# Fitting an antibody to a lysine loop on PncC

A histidine sits on the surface of PncC, just past a loop that carries two neighboring lysines and a proline. Nearby helices add a mix of acidic and hydrophobic side chains. This patch of the nicotinamide-nucleotide amidohydrolase from a Chlamydiota bacterium is our target, and the binder is an antibody Fv. Both the structures and the binding outcomes described here are computer predictions, with no measurements behind them.

Target sequence: MSQQEKIHQLLIEKRKTLAIAESCSGGHLAAKFTSIPDASKYFLGSMITYSNALKEKVLSVSKETLRVSGAASRETADEMLIGLMKISDADFGIAVTGIAGPSGGTKEKPIGTVFIAVGAKNKKPHIIECHFEGDRASIMEASCQKALEEFSYLIQD

Starting antibody: VH: EVQLVQSGAEVKKPGSSVKVSCKASGGSFSRFANNWVRQAPGQGLEWMGGIVLAYDSINYAQKFQGRVTITADESTSTAYMELSSLRSEDTAVYFCARPLYPSSDYLEIWGQGTMVTVSS VL: QSVLTQPPSASGTPGLRVTISCSGSSSRIGRNPINWYQHLPGTAPKLLIHSNKKRRSGVPDRFSGSKSGTSASLAISGLQSEDEADYYCAAYRYSSSIWVFGGGTKLTVL

Structure prediction before any mutation:
Amino acid sequence: MSQQEKIHQLLIEKRKTLAIAESCSGGHLAAKFTSIPDASKYFLGSMITYSNALKEKVLSVSKETLRVSGAASRETADEMLIGLMKISDADFGIAVTGIAGPSGGTKEKPIGTVFIAVGAKNKKPHIIECHFEGDRASIMEASCQKALEEFSYLIQD
Amino acid sequence: EVQLVQSGAEVKKPGSSVKVSCKASGGSFSRFANNWVRQAPGQGLEWMGGIVLAYDSINYAQKFQGRVTITADESTSTAYMELSSLRSEDTAVYFCARPLYPSSDYLEIWGQGTMVTVSS
Amino acid sequence: QSVLTQPPSASGTPGLRVTISCSGSSSRIGRNPINWYQHLPGTAPKLLIHSNKKRRSGVPDRFSGSKSGTSASLAISGLQSEDEADYYCAAYRYSSSIWVFGGGTKLTVL
Repeated sequence: MSQQEKIHQLLIEKRKTLAIAESCSGGHLAAKFTSIPDASKYFLGSMITYSNALKEKVLSVSKETLRVSGAASRETADEMLIGLMKISDADFGIAVTGIAGPSGGTKEKPIGTVFIAVGAKNKKPHIIECHFEGDRASIMEASCQKALEEFSYLIQD
Repeated sequence: EVQLVQSGAEVKKPGSSVKVSCKASGGSFSRFANNWVRQAPGQGLEWMGGIVLAYDSINYAQKFQGRVTITADESTSTAYMELSSLRSEDTAVYFCARPLYPSSDYLEIWGQGTMVTVSS
Repeated sequence: QSVLTQPPSASGTPGLRVTISCSGSSSRIGRNPINWYQHLPGTAPKLLIHSNKKRRSGVPDRFSGSKSGTSASLAISGLQSEDEADYYCAAYRYSSSIWVFGGGTKLTVL
């Protein structure tokens, strides 16, 4: 049974909702859930805030955070999750931002640097810094699998 | 650099309440966890609860649930811990503590401690 | 509500190595990073080790941490008289947003 299928069953059983904020994952994380029949029983949707402008406008990520820390940062992932939880009122949230490549990497944050935030309403989130290998498609898929894995641990505990 | 400055020592009677303050200097306040840890004489460190305003997160240790209230005021960068129905075993040094970074899961910055003595 | 178990005391000889253990259930310690605090009575606790093995800036390299399964250890090599203190392991459970501290170990340097 896949990670998303386990999460699907648990969220229905717990009668809890999920919302997602995506950047480098491009909607692929949301698709893991919408491919399962009855996902509407818990899945509220995904906000694909691909540009900095949409991170600001939709999720209230601050201009200062984007300027100082960049879109691929622990601080940006944190603020994406805060904004997501406020606008969606979901019980649980997942936020993903990073550098899928083939361009955009730096020495400090090479291609494959991805930040994943998982959290519950009214709880401090867990934020994971990841360093994936491979091409753009591989990095996007690894980001989704890691987000599902970390979220699965959050809801099973 | 961030410092946590706590209110002064207090002497209280059993059955009363105490409210200890913890003022943070510098930087953003609402995204940082403010945690309360106490140590009674001859005892170990004991987490009481914590607050993070940015997430509307307030959590208490089960032992103190119902007696402890933790609040914070962003405008003054001050967190408060109020412990009610005081008993002699609540005599302890009370510390506030927080991470250096908002997303950290460890307590780097500690207040100086506030001695609370409960005696009749 | 302490689910992290430490020996109540330990002793060591100057210049030698001492190890302080911390154990718990797999649900308490297995997924959650372990931190180590040094506490001298009359002062605030000091963070020594976070994330199982990472030293805080300014902590001497003779302090080291490790974790395996449901057990974690703080090791102090080249033991010095100033290392005499109480030592606490602690974990933050992000799923419930609670802190758990071990009972503490009083280290005596002989």

Residues are numbered sequentially along each chain, and antibody residues are marked heavy or light. At the outset, the heavy chain meets the target's N122–P125 loop and the helix around D78, while the light chain reaches target H126, E150, Y153 and D157. Each mutant is compared with the parent, the best design up to that point.

## 1. Heavy S57R

Heavy S57R is far less likely to bind, by the model. In the parent, this CDR-H2 serine hydrogen bonds to the backbone of target N122 and rests against K123. With arginine, the antibody has no reliable docking arrangement. A long, positive side chain may fit poorly beside the lysine loop, so the serine stays.

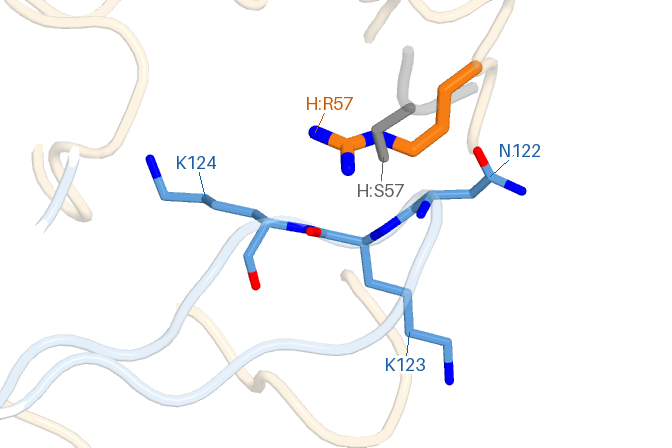
Heavy S57R near target N122, K123 and K124, with the old side chain in gray, the new one in orange and target residues in blue. Dashes in these pictures mark polar contacts in a single prediction; some don't hold up in repeat predictions, and the text doesn't count them.

## 2. Heavy Y55W + S103G

The predicted effect of heavy Y55W + S103G is negative. Heavy Y55, in CDR-H2, hydrogen bonds to target D78 and lies against I82, K124 and P125. Tryptophan keeps the D78 bond and reaches L81, but loses K124 and a backbone hydrogen bond to N122. In CDR-H3, glycine trades serine's contact with target R74 for a backbone bond to I127. Either mutation could be responsible, and neither is kept.

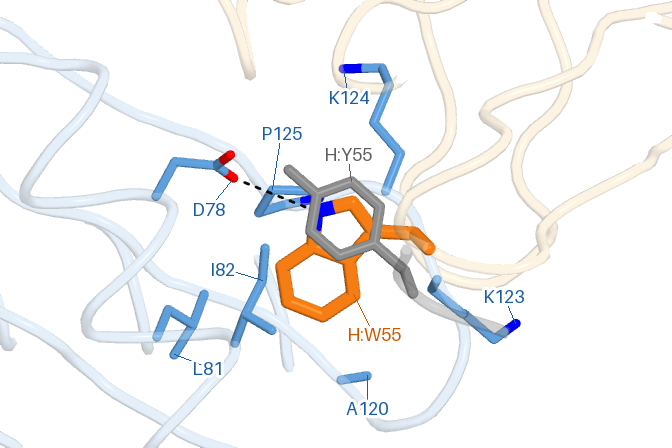
Heavy Y55W with target D78, L81, I82, A120, K123, K124 and P125.

## 3. Light Y94N + S96D

Light Y94N + S96D is predicted to bind much worse. Both positions are in CDR-L3, where Y94 leans on target H126 and S96 only grazes K123. An aspartate near a lysine looks attractive on paper, but the model cannot place this mutant with confidence. Losing the aromatic ring is a plausible cause, though the pair cannot be separated here. The parent stands.

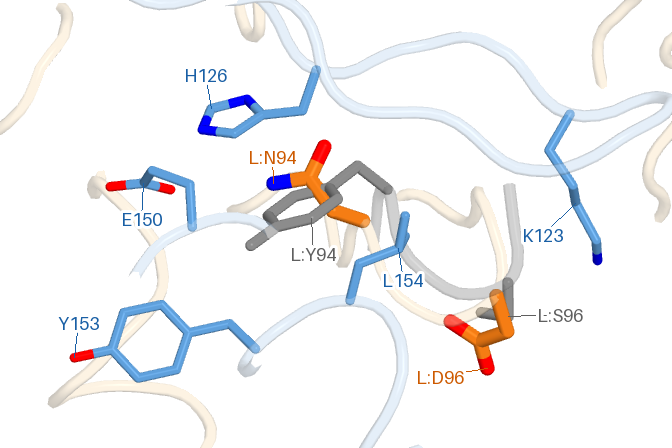
Light Y94N + S96D near target K123, H126, E150, Y153 and L154.

## 4. Light S95Y + S96Y

With light S95Y + S96Y, predicted binding is about the same. Light S95 in CDR-L3 gives up its hydrogen bond to target D157, and the tyrosine replacing it reaches a hydrophobic patch of F92, A120 and L154. Light Y96 contacts D157 and bonds to its backbone. The gains may simply offset the cost of fitting in two large rings, and the pair is not carried forward.

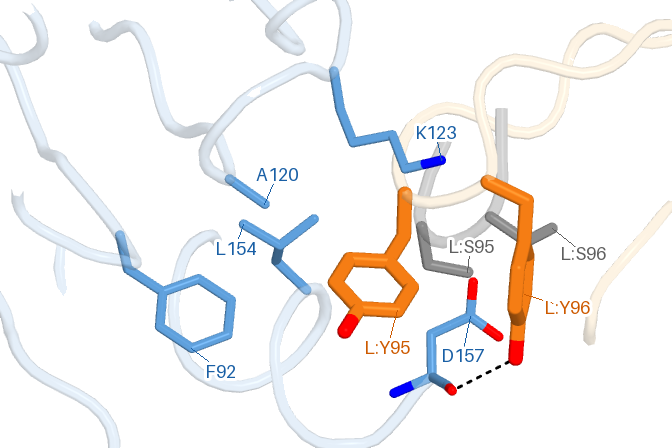
Light S95Y + S96Y with target F92, A120, K123, L154 and D157.

## 5. Light R31W

Light R31W is expected to enhance affinity. The CDR-L1 arginine forms a salt bridge with target E150 and touches Y153. Tryptophan still hydrogen bonds to E150, and its ring spreads across H126, Y153 and L154. Covering this aromatic and hydrophobic surface is probably worth more than a salt bridge that competes with water. This mutant becomes the parent.

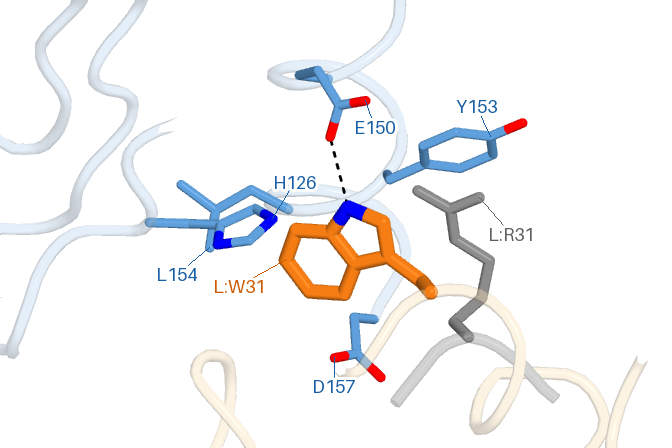
Light R31W with target H126, E150, Y153, L154 and D157.

## 6. Heavy Y101W

Heavy Y101W is predicted to bind worse. Neither tyrosine nor tryptophan makes lasting contact with the target from this CDR-H3 position. Elsewhere, heavy Y55 stops packing against target D78. The larger ring may disturb neighboring loops, but the contacts offer no firm explanation. The tyrosine is retained.

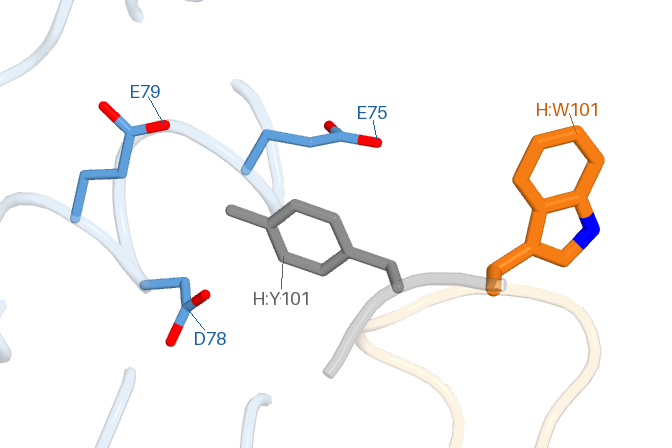
Heavy Y101W near target E75, D78 and E79.

## 7. Light S95I

Light S95I is more likely to bind, by the model. Serine's hydrogen bond to target D157 goes, while isoleucine packs against L154 and its backbone bonds to K123. Light N32 now bonds to D157 and the backbone of heavy P102 to K124, although heavy S57 loses its bond to N122.

Tyrosine also reached target L154 in mutant 4, with no net gain. A compact hydrophobic side chain may suit the spot better, but that mutant also changed light S96, so the comparison is imperfect. Light I95 joins W31 in the parent.

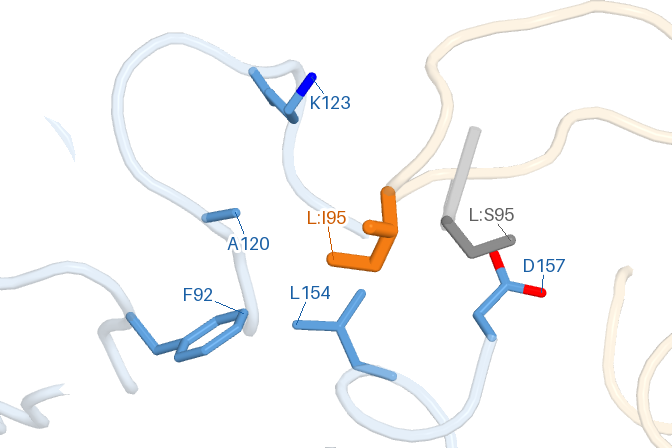
Light S95I with target F92, A120, K123, L154 and D157.

## 8. Light Y94K

For light Y94K, the predicted effect is strongly negative. In the current parent, light Y94 nestles against target P125, H126 and L154, hydrogen bonds to H126, and makes a backbone bond with D157. With lysine, no dependable complex emerges. Asparagine here also accompanied a loss of confident docking, which suggests that the tyrosine ring anchors CDR-L3. It stays.

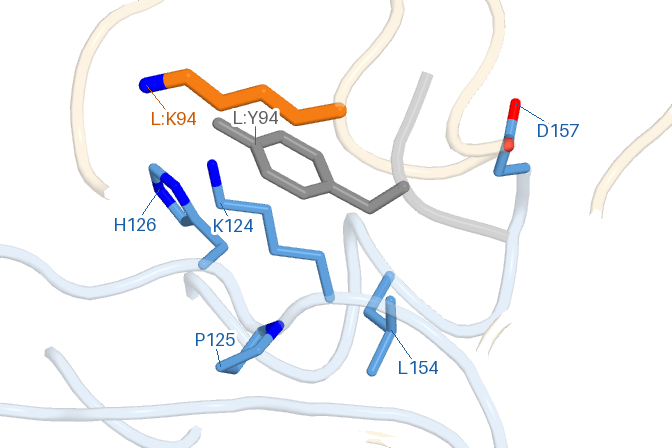
Light Y94K near target K124, P125, H126, L154 and D157.

## 9. Heavy V52Y + S103A

Heavy V52Y + S103A is predicted to bind far better. Heavy V52 in CDR-H2 has no consistent target contact, whereas tyrosine reaches K124. Lysine has a long hydrocarbon stem that an aromatic ring can cover well. At heavy 103, serine lies against target R74 and D78, while alanine packs on I127 and makes a backbone hydrogen bond to K124. Heavy P102 loses its own bond to that lysine, and heavy Y55 regains packing with D78 and K123.

Both mutations plausibly tighten the fit around the loop, and the credit cannot be divided. Both enter the parent.

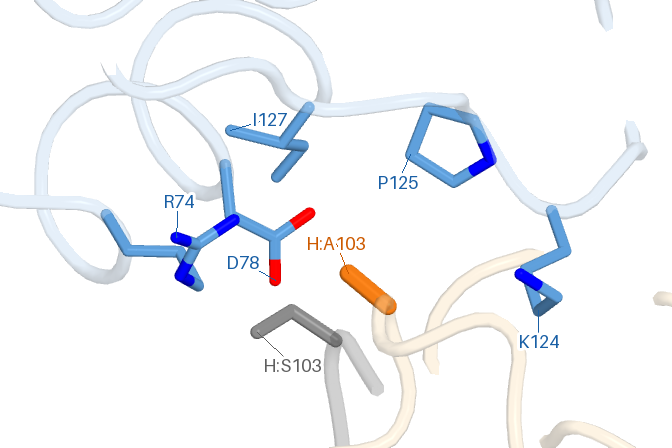
Heavy S103A with target R74, D78, K124, P125 and I127.

## 10. Heavy S57W

Heavy S57W is expected to reduce affinity sharply. By now the serine only brushes target N122 and K123, while tryptophan presses against both and against K124. However, heavy Y55 loses its packing on those lysines, and light W31 loses H126. The bulky ring seems to gain its contacts by displacing more useful ones. Together with the arginine result, this suggests that the position needs to stay small, and serine remains.

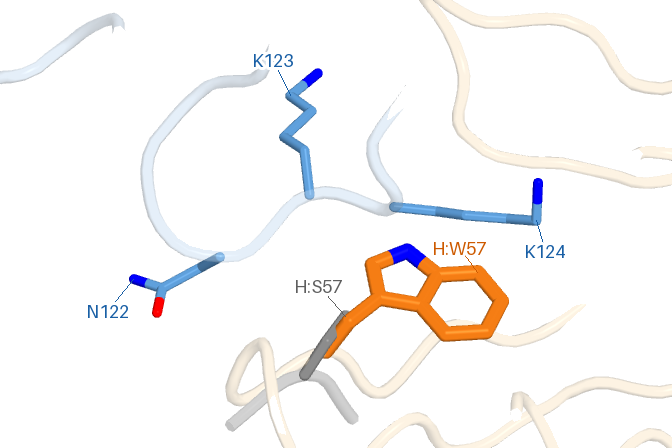
Heavy S57W with target N122, K123 and K124.

## 11. Heavy Y55V

Heavy Y55V is less likely to bind, by the model. Valine keeps contact with target I82 and K123 and touches N122, but gives up K124, P125 and the hydrogen bond to D78. Heavy A103 also loses its contacts with K124 and I127. Tyrosine appears to have the right reach and shape to bridge helix and loop, which neither valine nor tryptophan fully reproduces. The parent keeps it.

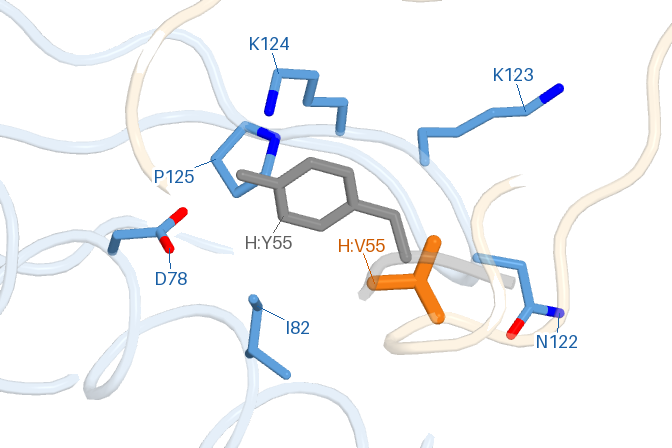
Heavy Y55V with target D78, I82, N122, K123, K124 and P125.

## 12. Heavy S57K + S104R

The predicted effect of heavy S57K + S104R is negative. Lysine at heavy 57 only skims target N122. In CDR-H3, arginine keeps serine's backbone hydrogen bond to K124 and adds no contact of its own, while light N32 loses its bond to D157. Extra positive charge beside the target's lysines may be unfavorable, though neither mutation is tested alone. Both are dropped.

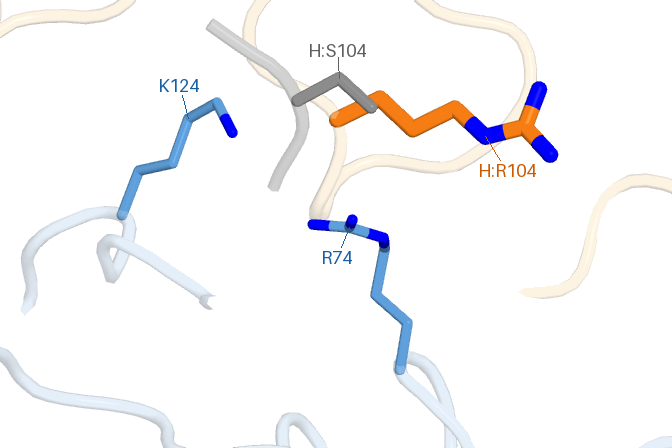
Heavy S104R near target R74 and K124.

## 13. Light Y92N

Light Y92N is predicted to bind much worse. This CDR-L3 tyrosine packs against target K124, and asparagine offers a hydrogen bond instead. Heavy D105 also gains a salt bridge to the lysine, but light W31 loses its contacts with H126, E150 and L154. The new polar interactions apparently cannot make up for the missing ring and the looser fit of CDR-L1. Tyrosine is kept.

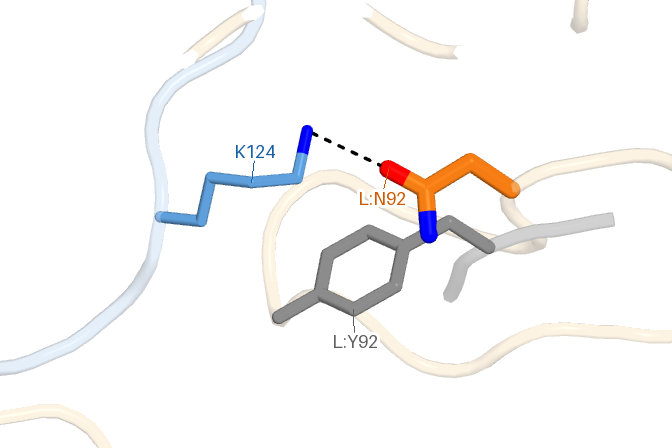
Light Y92N with target K124.

## 14. Heavy D56Y + light R28A

Heavy D56Y + light R28A is expected to reduce affinity. In CDR-H2, heavy 56 hardly meets target N122 as either residue, and light 28 in CDR-L1 has no stable contact before or after. The clearest changes are at target D157, which loses its packing with light W31, its hydrogen bond to light N32 and its salt bridge to light R93. The effect looks indirect and cannot be assigned to either mutation. The parent is unchanged.

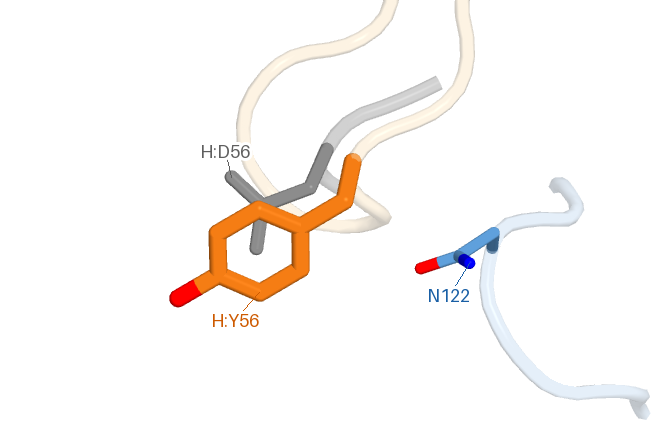
Heavy D56Y near target N122.

## The resulting antibody

The best design is mutant 9, which carries heavy V52Y + S103A and light R31W + S95I. It is predicted to bind far better than the starting antibody, and its interface is modeled with confidence.

Final antibody: VH: EVQLVQSGAEVKKPGSSVKVSCKASGGSFSRFANNWVRQAPGQGLEWMGGIYLAYDSINYAQKFQGRVTITADESTSTAYMELSSLRSEDTAVYFCARPLYPASDYLEIWGQGTMVTVSS VL: QSVLTQPPSASGTPGLRVTISCSGSSSRIGWNPINWYQHLPGTAPKLLIHSNKKRRSGVPDRFSGSKSGTSASLAISGLQSEDEADYYCAAYRYISSIWVFGGGTKLTVL

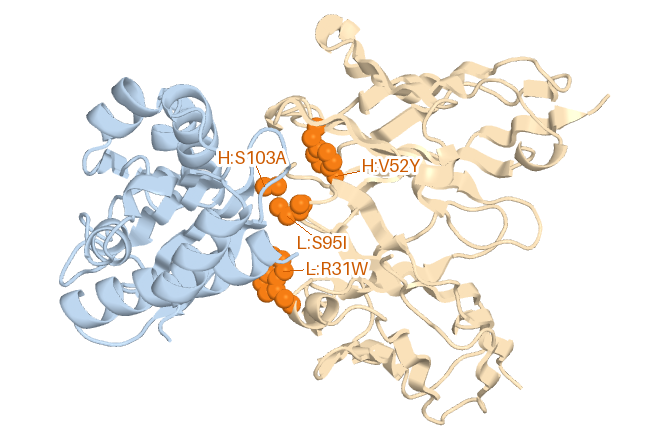
The whole final complex, with the target in pale blue, the antibody in pale orange and the side chains that differ from the start as orange spheres.

## What this target wants

The predictions favor aromatic rings around target K124, supplied by heavy Y52, heavy Y55 and light Y92. Heavy Y55 also ties the loop to the helix through target D78 and I82. Small residues at heavy 103 and 104, here alanine and serine, make backbone hydrogen bonds to K124, with the alanine resting on I127.

Around target H126 and L154, the model favors tryptophan at light 31, tyrosine at light 94 and a compact hydrophobic residue such as isoleucine at light 95. Light N32 and R93 provide polar partners for target D157.

The predictions argue against enlarging heavy S57, adding positive charge beside the lysine loop, or replacing heavy Y55, light Y92 or light Y94. Positions with little direct contact also call for care, since mutating them can disturb the modeled interface elsewhere.